# Nanobody replacements against an archaeal DUF1922 domain-containing protein

The target is a DUF1922 domain-containing protein from Archaea: MYVVVSCQRCNNLLLGDTRHRTRACPHCGLRMVLRGRRVLAKTESSQDAVAMIQELKKRDAEES

The starting nanobody, numbered sequentially along its chain: QVQLVESGGGLVQAGGSLRLSCAASRSMRRIATIGWYRQAPGKQRELVADIFFDGEKDYADSVKGRFTIARDNAKNTAYLQMNSLKPEDTAVYYCNAFLLGRGGEDLWGQGTQVTVSS

Folding the sequences together gives this model.
Amino acid sequence: MYVVVSCQRCNNLLLGDTRHRTRACPHCGLRMVLRGRRVLAKTESSQDAVAMIQELKKRDAEES
Amino acid sequence: QVQLVESGGGLVQAGGSLRLSCAASRSMRRIATIGWYRQAPGKQRELVADIFFDGEKDYADSVKGRFTIARDNAKNTAYLQMNSLKPEDTAVYYCNAFLLGRGGEDLWGQGTQVTVSS
Repeated sequence: MYVVVSCQRCNNLLLGDTRHRTRACPHCGLRMVLRGRRVLAKTESSQDAVAMIQELKKRDAEES
Repeated sequence: QVQLVESGGGLVQAGGSLRLSCAASRSMRRIATIGWYRQAPGKQRELVADIFFDGEKDYADSVKGRFTIARDNAKNTAYLQMNSLKPEDTAVYYCNAFLLGRGGEDLWGQGTQVTVSS
């Protein structure tokens, strides 16, 4: 299963594979424990996880 | 900023139902995840249910089949329908929202007491 989380250091969105305990942020390199992060989305498909990140970024850019 | 206001808690007999509400003060469009947590005396706060931005839901095993989470983006409100309540469901229930933007932010409501008597 894949989760979408935000990096606690650089705030970029990333996917993590829940079969692993940690994930290094692909943007800044910080290694994070996935269980402690707030989950923003879940999917069994890594391709869907990438699309979900793009949608969340779009919503983040919207006003009001 | 977004504020969360919980309502709907109370005293109920085992087997009964309650519906909790969490009203957001502004649009929920930038809320990625909204969820319900609970904390019983002497216990750590635990996740009860999440609803994600795309409408998918996740439940703690102890409440599956009994509780239903929903979000109504038009009314800026999230709900937790609690059916077949048990004494072990007794806790303070908290609404939580993860707001997008500027590194993300967890928002918490004040909590509402749910007491289930046998």

Every structure and outcome here is a model's prediction, not a measurement of binding.

## Trial 1

In the binder's CDR1, alanine 32 changes to threonine. The alanine rests against target Leu40.

The score is essentially unchanged, so the starting design remains the reference. Thr32 keeps that contact, and shifts elsewhere may cancel out: binder Phe53 gains a backbone hydrogen bond with target Leu40 but leaves Ala41 and Met52.

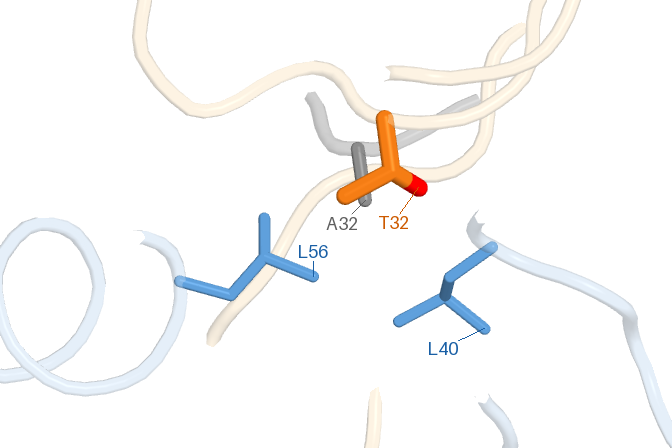
Alanine 32 to threonine beside target Leu40 and Leu56, with the old side chain gray, the new one orange and target residues blue. Only one of the repeated predictions is pictured each time, with dashes for its possible hydrogen bonds; the text goes by what most predictions agree on, which may be fewer bonds.

## Trial 2

The replacement is glycine 103 to phenylalanine in CDR3, where the glycine only grazes target Asn11.

By the score the two designs are level, and the reference stays. Phe103 hydrogen-bonds to Asn11 through its backbone, while the ring finds no evident partner.

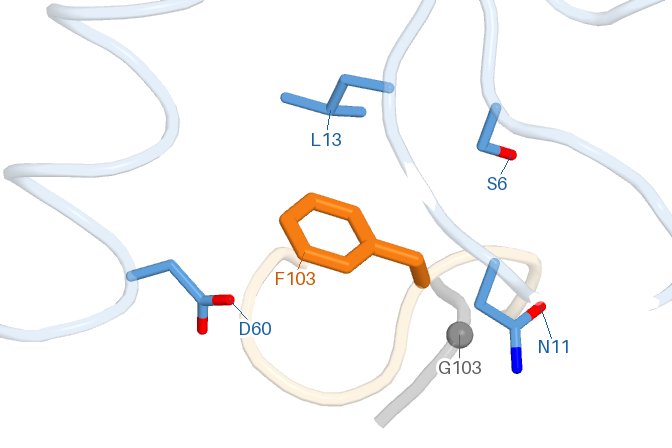
Glycine 103 to phenylalanine, with target Ser6, Asn11, Leu13 and Asp60.

## Trial 3

This trial combines isoleucine 34 to phenylalanine in CDR1 with phenylalanine 52 to tyrosine and aspartate 54 to leucine in CDR2. Phe52 lies against target Val39, Ala41 and Lys42, while Ile34 and Asp54 just brush Arg38 and Met52, respectively.

The variant is far less likely to bind, by the model, and is dropped. It has no reliably predicted placement, so contacts cannot identify the cause.

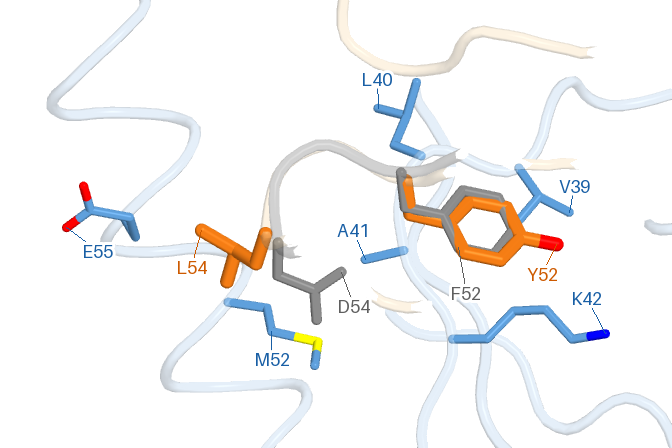
Phenylalanine 52 to tyrosine and aspartate 54 to leucine, near target Val39 to Lys42 and Met52.

## Trial 4

CDR2 receives phenylalanine 52 to tyrosine and glutamate 56 to tyrosine. Phe52 covers target Val39, Ala41 and Lys42; Glu56 has no lasting contact.

The pair is superior by the score and becomes the reference. Tyr52 adds target Leu40 to its contacts, and Tyr56 settles against Met1 and Lys42. Aromatic rings suit methionine and lysine's hydrocarbon stem, so broader packing probably helps, though neither replacement can be credited alone.

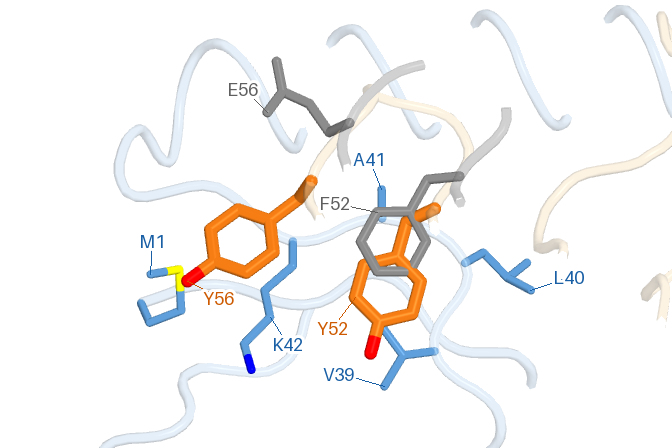
Phenylalanine 52 and glutamate 56 to tyrosine, with target Met1 and Val39 to Lys42.

## Trial 5

Arginines 29 and 30 in CDR1 change to lysine, and phenylalanine 53 in CDR2 to leucine. Arg29 forms salt bridges with target Glu55 and Glu62, and Arg30 hydrogen-bonds to the backbone of Arg59. Phe53 lies on the target helix at Glu55, Leu56 and Arg59.

This design is far inferior by the score and is discarded. The model cannot place it with confidence. Both positive charges survive, so side-chain shape or hydrogen bonding may matter somewhere among these positions.

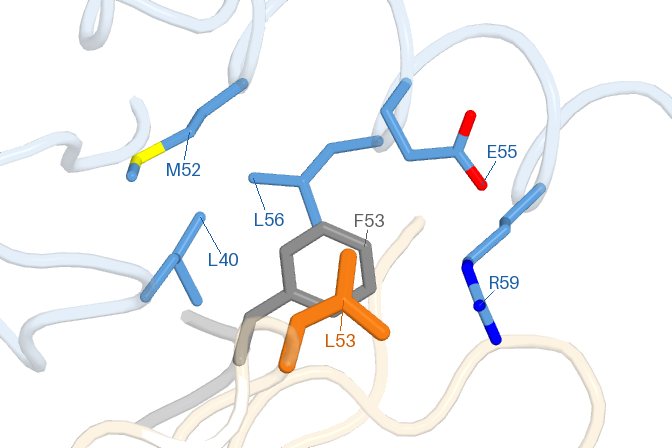
Phenylalanine 53 to leucine, with target Leu40, Met52, Glu55, Leu56 and Arg59.

## Trial 6

The replacements are aspartate 50 to tyrosine and phenylalanine 53 to tryptophan in CDR2, plus arginine 102 to tyrosine in CDR3. Asp50 pairs with target Arg38, Phe53 lies on the helix, and Arg102 skims Asn11 and Asp60.

By the model, binding is less likely, and the reference stands. No dependable complex emerges, leaving crowding or the removed salt bridge as guesses only.

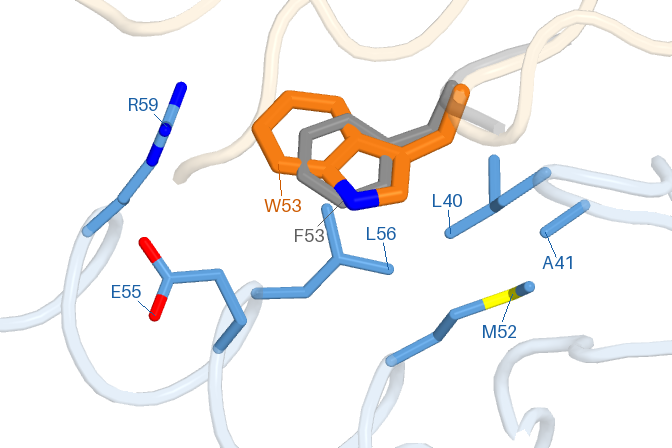
Phenylalanine 53 to tryptophan, with target Leu40, Ala41, Met52, Leu56 and Arg59.

## Trial 7

In CDR3, leucine 100 changes to tyrosine. The leucine touches target Leu56.

Superior by the score, this design becomes the reference. Tyr100 contacts both Leu40 on the target's strand and Leu56 on its helix, and hydrogen-bonds to the Leu56 backbone. The longer aromatic side chain probably spans this hydrophobic patch better. Binder Arg30 and Arg102 also gain salt bridges, to target Glu63 and Asp60 respectively.

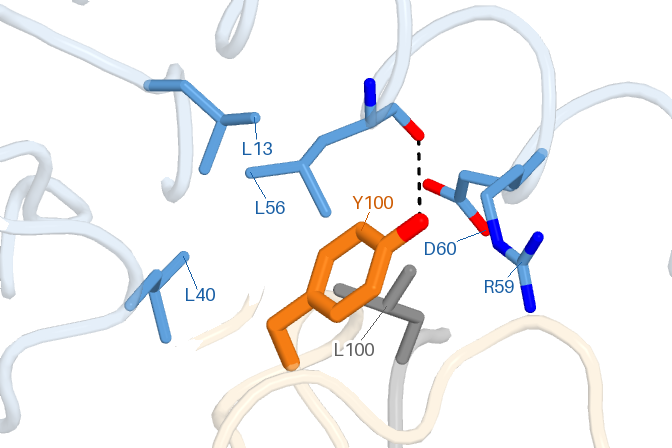
Leucine 100 to tyrosine among target Leu13, Leu40, Leu56, Arg59 and Asp60.

## Trial 8

Arginine 30 and aspartate 54 change to asparagine, and arginine 102 to histidine. The arginines hold the salt bridges just described. Asp54 touches target Ala41 and Met52 and hydrogen-bonds to the Lys42 backbone.

The model rates this variant more likely to bind, making it the reference. Asn30 rests on target Glu63, Asn54 keeps the aspartate's contacts, and His102 hardly reaches the target, while binder Tyr100 gains target Leu13 but loses its hydrogen bond. Both salt bridges are evidently dispensable here. A neutral residue may suit the nonpolar neighbors of position 54, but its contribution is not isolated.

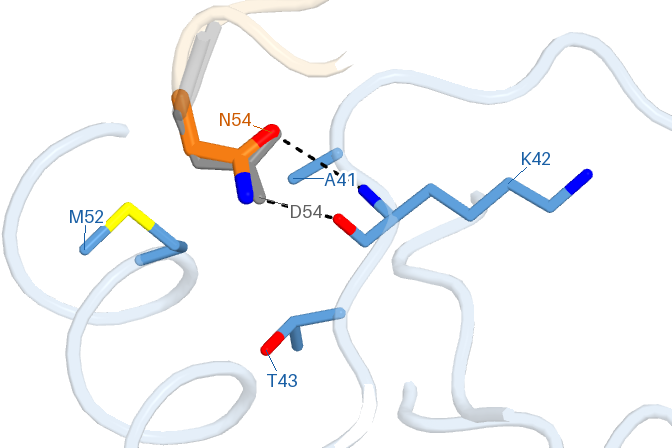
Aspartate 54 to asparagine, with target Ala41, Lys42, Thr43 and Met52.

## Trial 9

CDR2 takes phenylalanine 53 to valine and aspartate 58 to tyrosine. Phe53 covers target Met52, Glu55, Leu56 and Arg59, and Asp58 forms a salt bridge with Lys42.

The result is far inferior by the score and is set aside. Val53 keeps the backbone hydrogen bond to target Leu40 but trades the helix for Ala41, and Tyr58 finds no stable partner. Lost packing and lost charge pairing may both contribute.

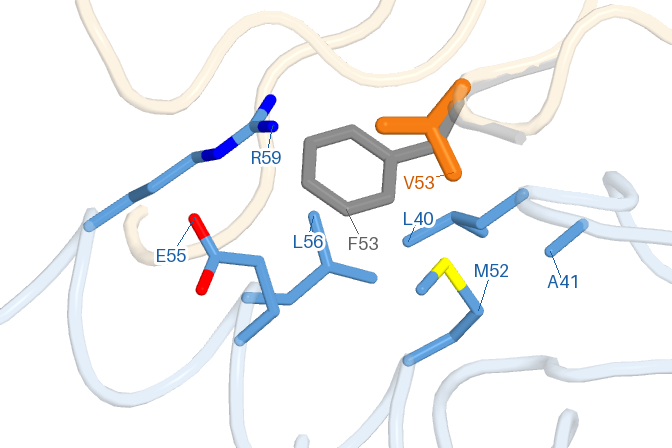
Phenylalanine 53 to valine, with target Leu40, Ala41, Met52, Leu56 and Arg59.

## Trial 10

Phenylalanine 53 to valine is now paired with aspartate 106 to glutamine in CDR3. Phe53 lies on the helix, and Asp106 forms a salt bridge with target Arg38.

This pair is less likely to bind, by the model, and is not kept. Val53 again misses the helix. Gln106 still hydrogen-bonds to Arg38, and binder Asp50 picks up a salt bridge there, possibly compensating for the removed charge.

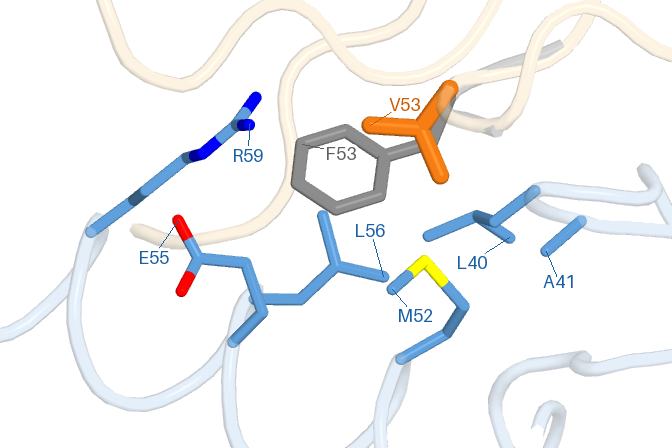
Phenylalanine 53 to valine, with target Leu40, Ala41 and nearby helix residues.

## Trial 11

Phenylalanine 53 to valine is made alone, at the ring that touches target Met52, Glu55, Leu56 and Arg59.

By the score it is inferior, so the reference holds. Val53 reaches Ala41 and Leu56 but seems too short to cover the helix. The larger decline in trial 9 suggests that replacing binder Asp58 carries its own cost.

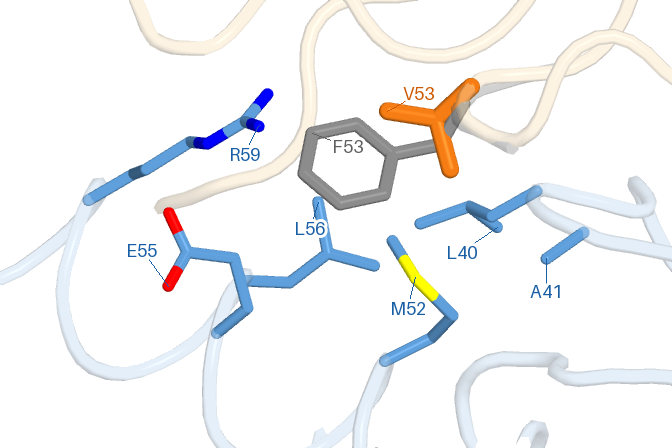
Phenylalanine 53 to valine, near target Ala41, Met52, Glu55, Leu56 and Arg59.

## Trial 12

The replacements are alanine 32 to glutamine and tyrosine 100 to leucine. Both original residues touch target Leu40, and Tyr100 also meets Leu13, Leu56 and Asp60.

Binding becomes far less likely, by the model, and the variant is dropped. Its placement is too uncertain to read contacts. Losing the tyrosine plausibly hurts, given trial 7, and glutamine may also crowd Leu40.

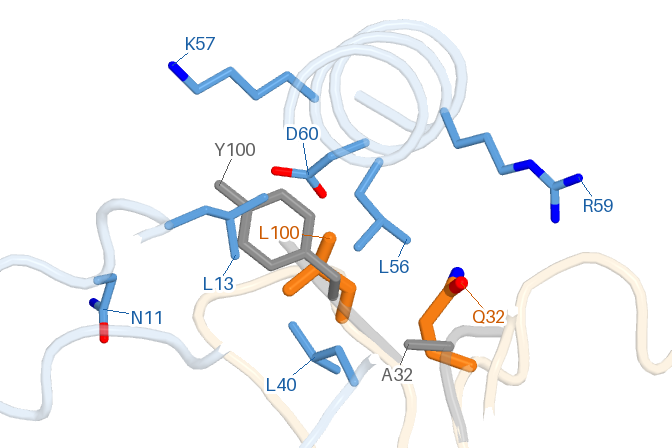
Tyrosine 100 to leucine and alanine 32 to glutamine, with target Leu13, Leu40, Leu56 and Asp60.

## Trial 13

Arginine 29 changes to glutamine. The arginine lies against target Arg59 and Glu63 and forms a salt bridge with Glu62.

The score shows no real difference, and the reference is retained. Gln29 preserves the packing. Losing the attraction to Glu62 may be offset by relief from the like charge of Arg59.

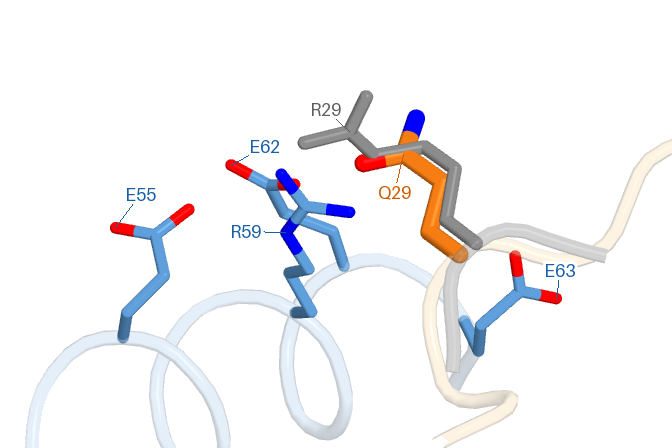
Arginine 29 to glutamine, with target Glu55, Arg59, Glu62 and Glu63.

## Trial 14

In CDR3, glycine 101 changes to arginine. The glycine makes only glancing contact with target Asp60.

This design is superior by the score and takes over as the reference. Arg101 itself still only grazes Asp60, so its own contacts do not explain the gain. Binder Tyr100 and His102 gain hydrogen bonds with target Asn11, and binder Arg26 pairs with target Glu63, suggesting that the loops settle differently.

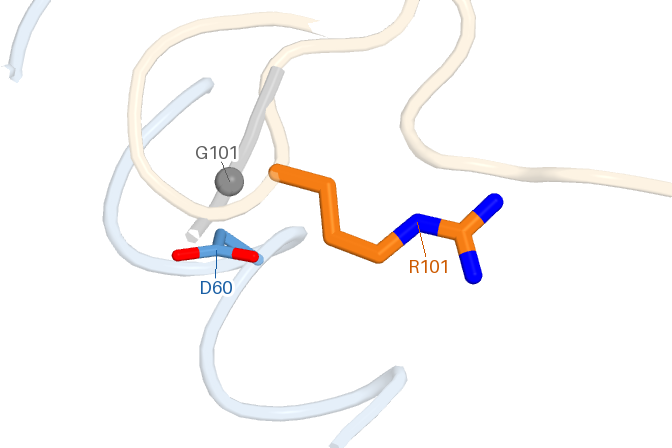
Glycine 101 to arginine beside target Asp60.

## Trial 15

Asparagine 54 changes to valine and tyrosine 100 to methionine. Asn54 touches target Ala41 and Met52 and bonds to the Lys42 backbone. Tyr100 contacts Leu13, Leu40, Leu56, Lys57 and Asp60 and bonds to the Asn11 backbone.

Far inferior by the score, the pair is discarded. Both hydrogen bonds disappear, Val54 retains only target Met52, and Met100 loses Leu40 and Lys57. Binder Thr33 and Phe53 also lose their bonds to the target backbone. Hydrophobic side chains alone seem insufficient in this combination.

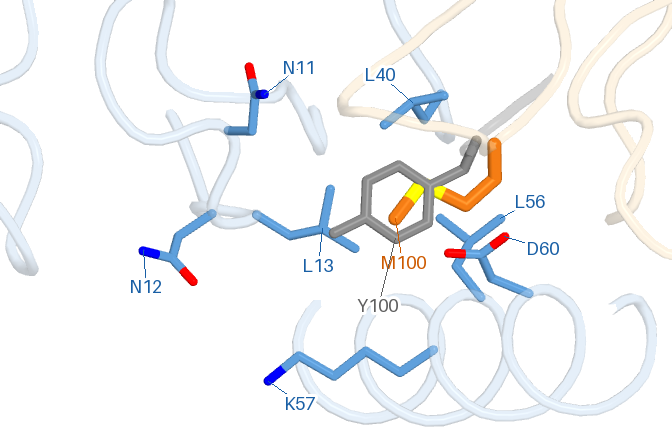
Tyrosine 100 to methionine, with target Asn11, Leu13, Leu40, Leu56, Lys57 and Asp60.

## Trial 16

CDR1 receives arginine 26 to histidine and asparagine 30 to tyrosine. Arg26 forms a salt bridge with target Glu63, and Asn30 rests against Arg59 and Glu63.

The model finds this design far less likely to bind, and the reference stays. His26 has no persistent contact, Tyr30 gains no new partners, and binder Arg29 loses its bonds to target Glu55 and Glu63. The lost charge, the added bulk or both may unsettle CDR1.

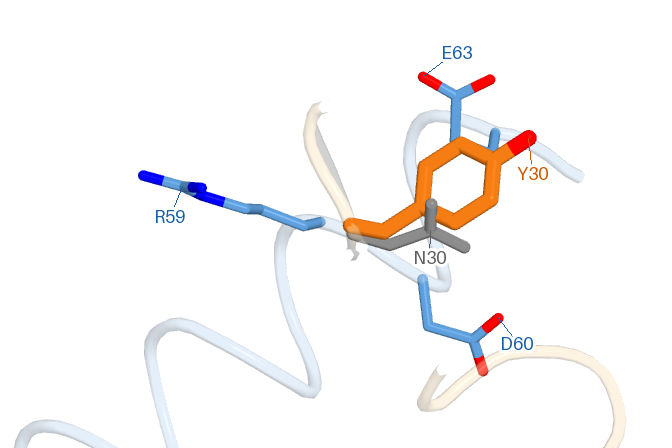
Asparagine 30 to tyrosine, with target Arg59, Asp60 and Glu63.

## Trial 17

Glycine 103 changes to glutamine. In this reference, the glycine's backbone hydrogen-bonds to target Ser6.

The replacement is inferior by the score and is not adopted. Gln103 loses that bond and only brushes Asn11, while binder Arg26 and Arg29 lose salt bridges. Phenylalanine was tolerated in trial 2, so any preference for glycine probably depends on the loop's present arrangement.

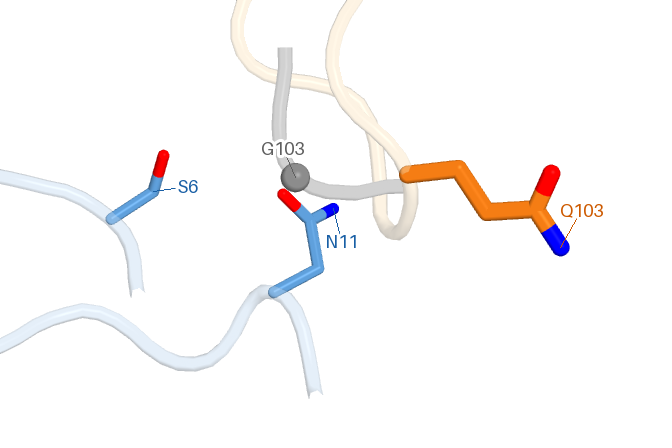
Glycine 103 to glutamine, with target Ser6 and Asn11.

## Trial 18

This trial combines threonine 33 to valine in CDR1, tyrosine 52 to threonine in CDR2 and asparagine 96 to glutamate in CDR3. Thr33 hydrogen-bonds to the backbone of target Val39, Tyr52 covers Val39 through Lys42, and Asn96 hydrogen-bonds to Arg38.

The variant is less likely to bind, by the model, and the reference is unchanged. Glu96 and binder Asp50 gain salt bridges with target Arg38. However, Val33 lacks the hydroxyl for the Val39 bond, Thr52 reaches only Leu40 and Ala41, and binder Asp58 loses target Lys42. These losses apparently outweigh the added charge pairing.

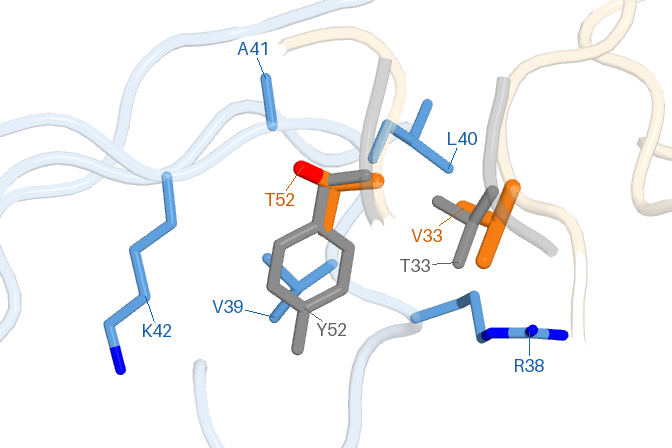
Tyrosine 52 to threonine and threonine 33 to valine, with target Arg38 to Lys42.

## The best design and what the target favors

The best design comes from trial 14. It carries Asn30, Tyr52, Asn54, Tyr56, Tyr100, Arg101 and His102, is far superior to the start by the score, and has a confidently predicted interface.

Its sequence: QVQLVESGGGLVQAGGSLRLSCAASRSMRNIATIGWYRQAPGKQRELVADIYFNGYKDYADSVKGRFTIARDNAKNTAYLQMNSLKPEDTAVYYCNAFLYRHGGEDLWGQGTQVTVSS

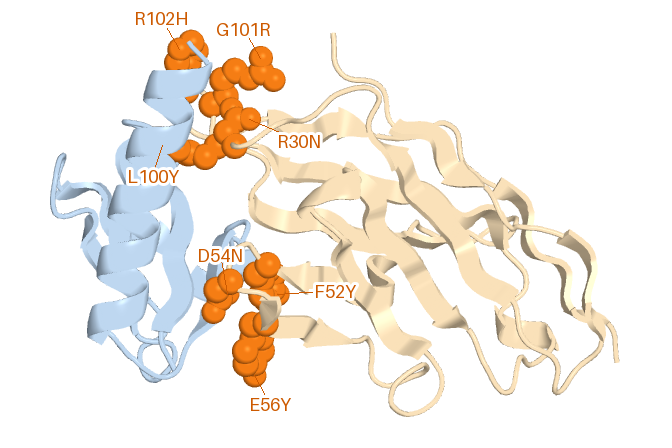
The final complex, with the target pale blue, the binder pale orange and side chains that differ from the start as orange spheres.

The predictions favor aromatic coverage of the target's strand around Leu40 and the neighboring helix. The clearest cases are binder Phe53, against target Met52, Glu55, Leu56 and Arg59, and binder Tyr100, spanning target Leu13, Leu40 and Leu56. Binder Tyr52, Tyr56 and Phe98 extend this surface, though none is tested alone.

Around that core, the favored design has small polar side chains at binder positions 33 and 54 that hydrogen-bond to the target backbone. Binder Asp58 and Asp106 meet target Lys42 and Arg38, and binder Arg26 meets target Glu63. In CDR3, arginine at 101 is favored, apparently indirectly, as is glycine over glutamine at 103.

The predictions argue against shrinking binder positions 53 or 100 and, less firmly, against removing Asp58 or the backbone hydrogen bonds. Salt bridges alone are a poor guide, since those at binder positions 29, 30 and 102 can be given up without a predicted penalty in the designs tested.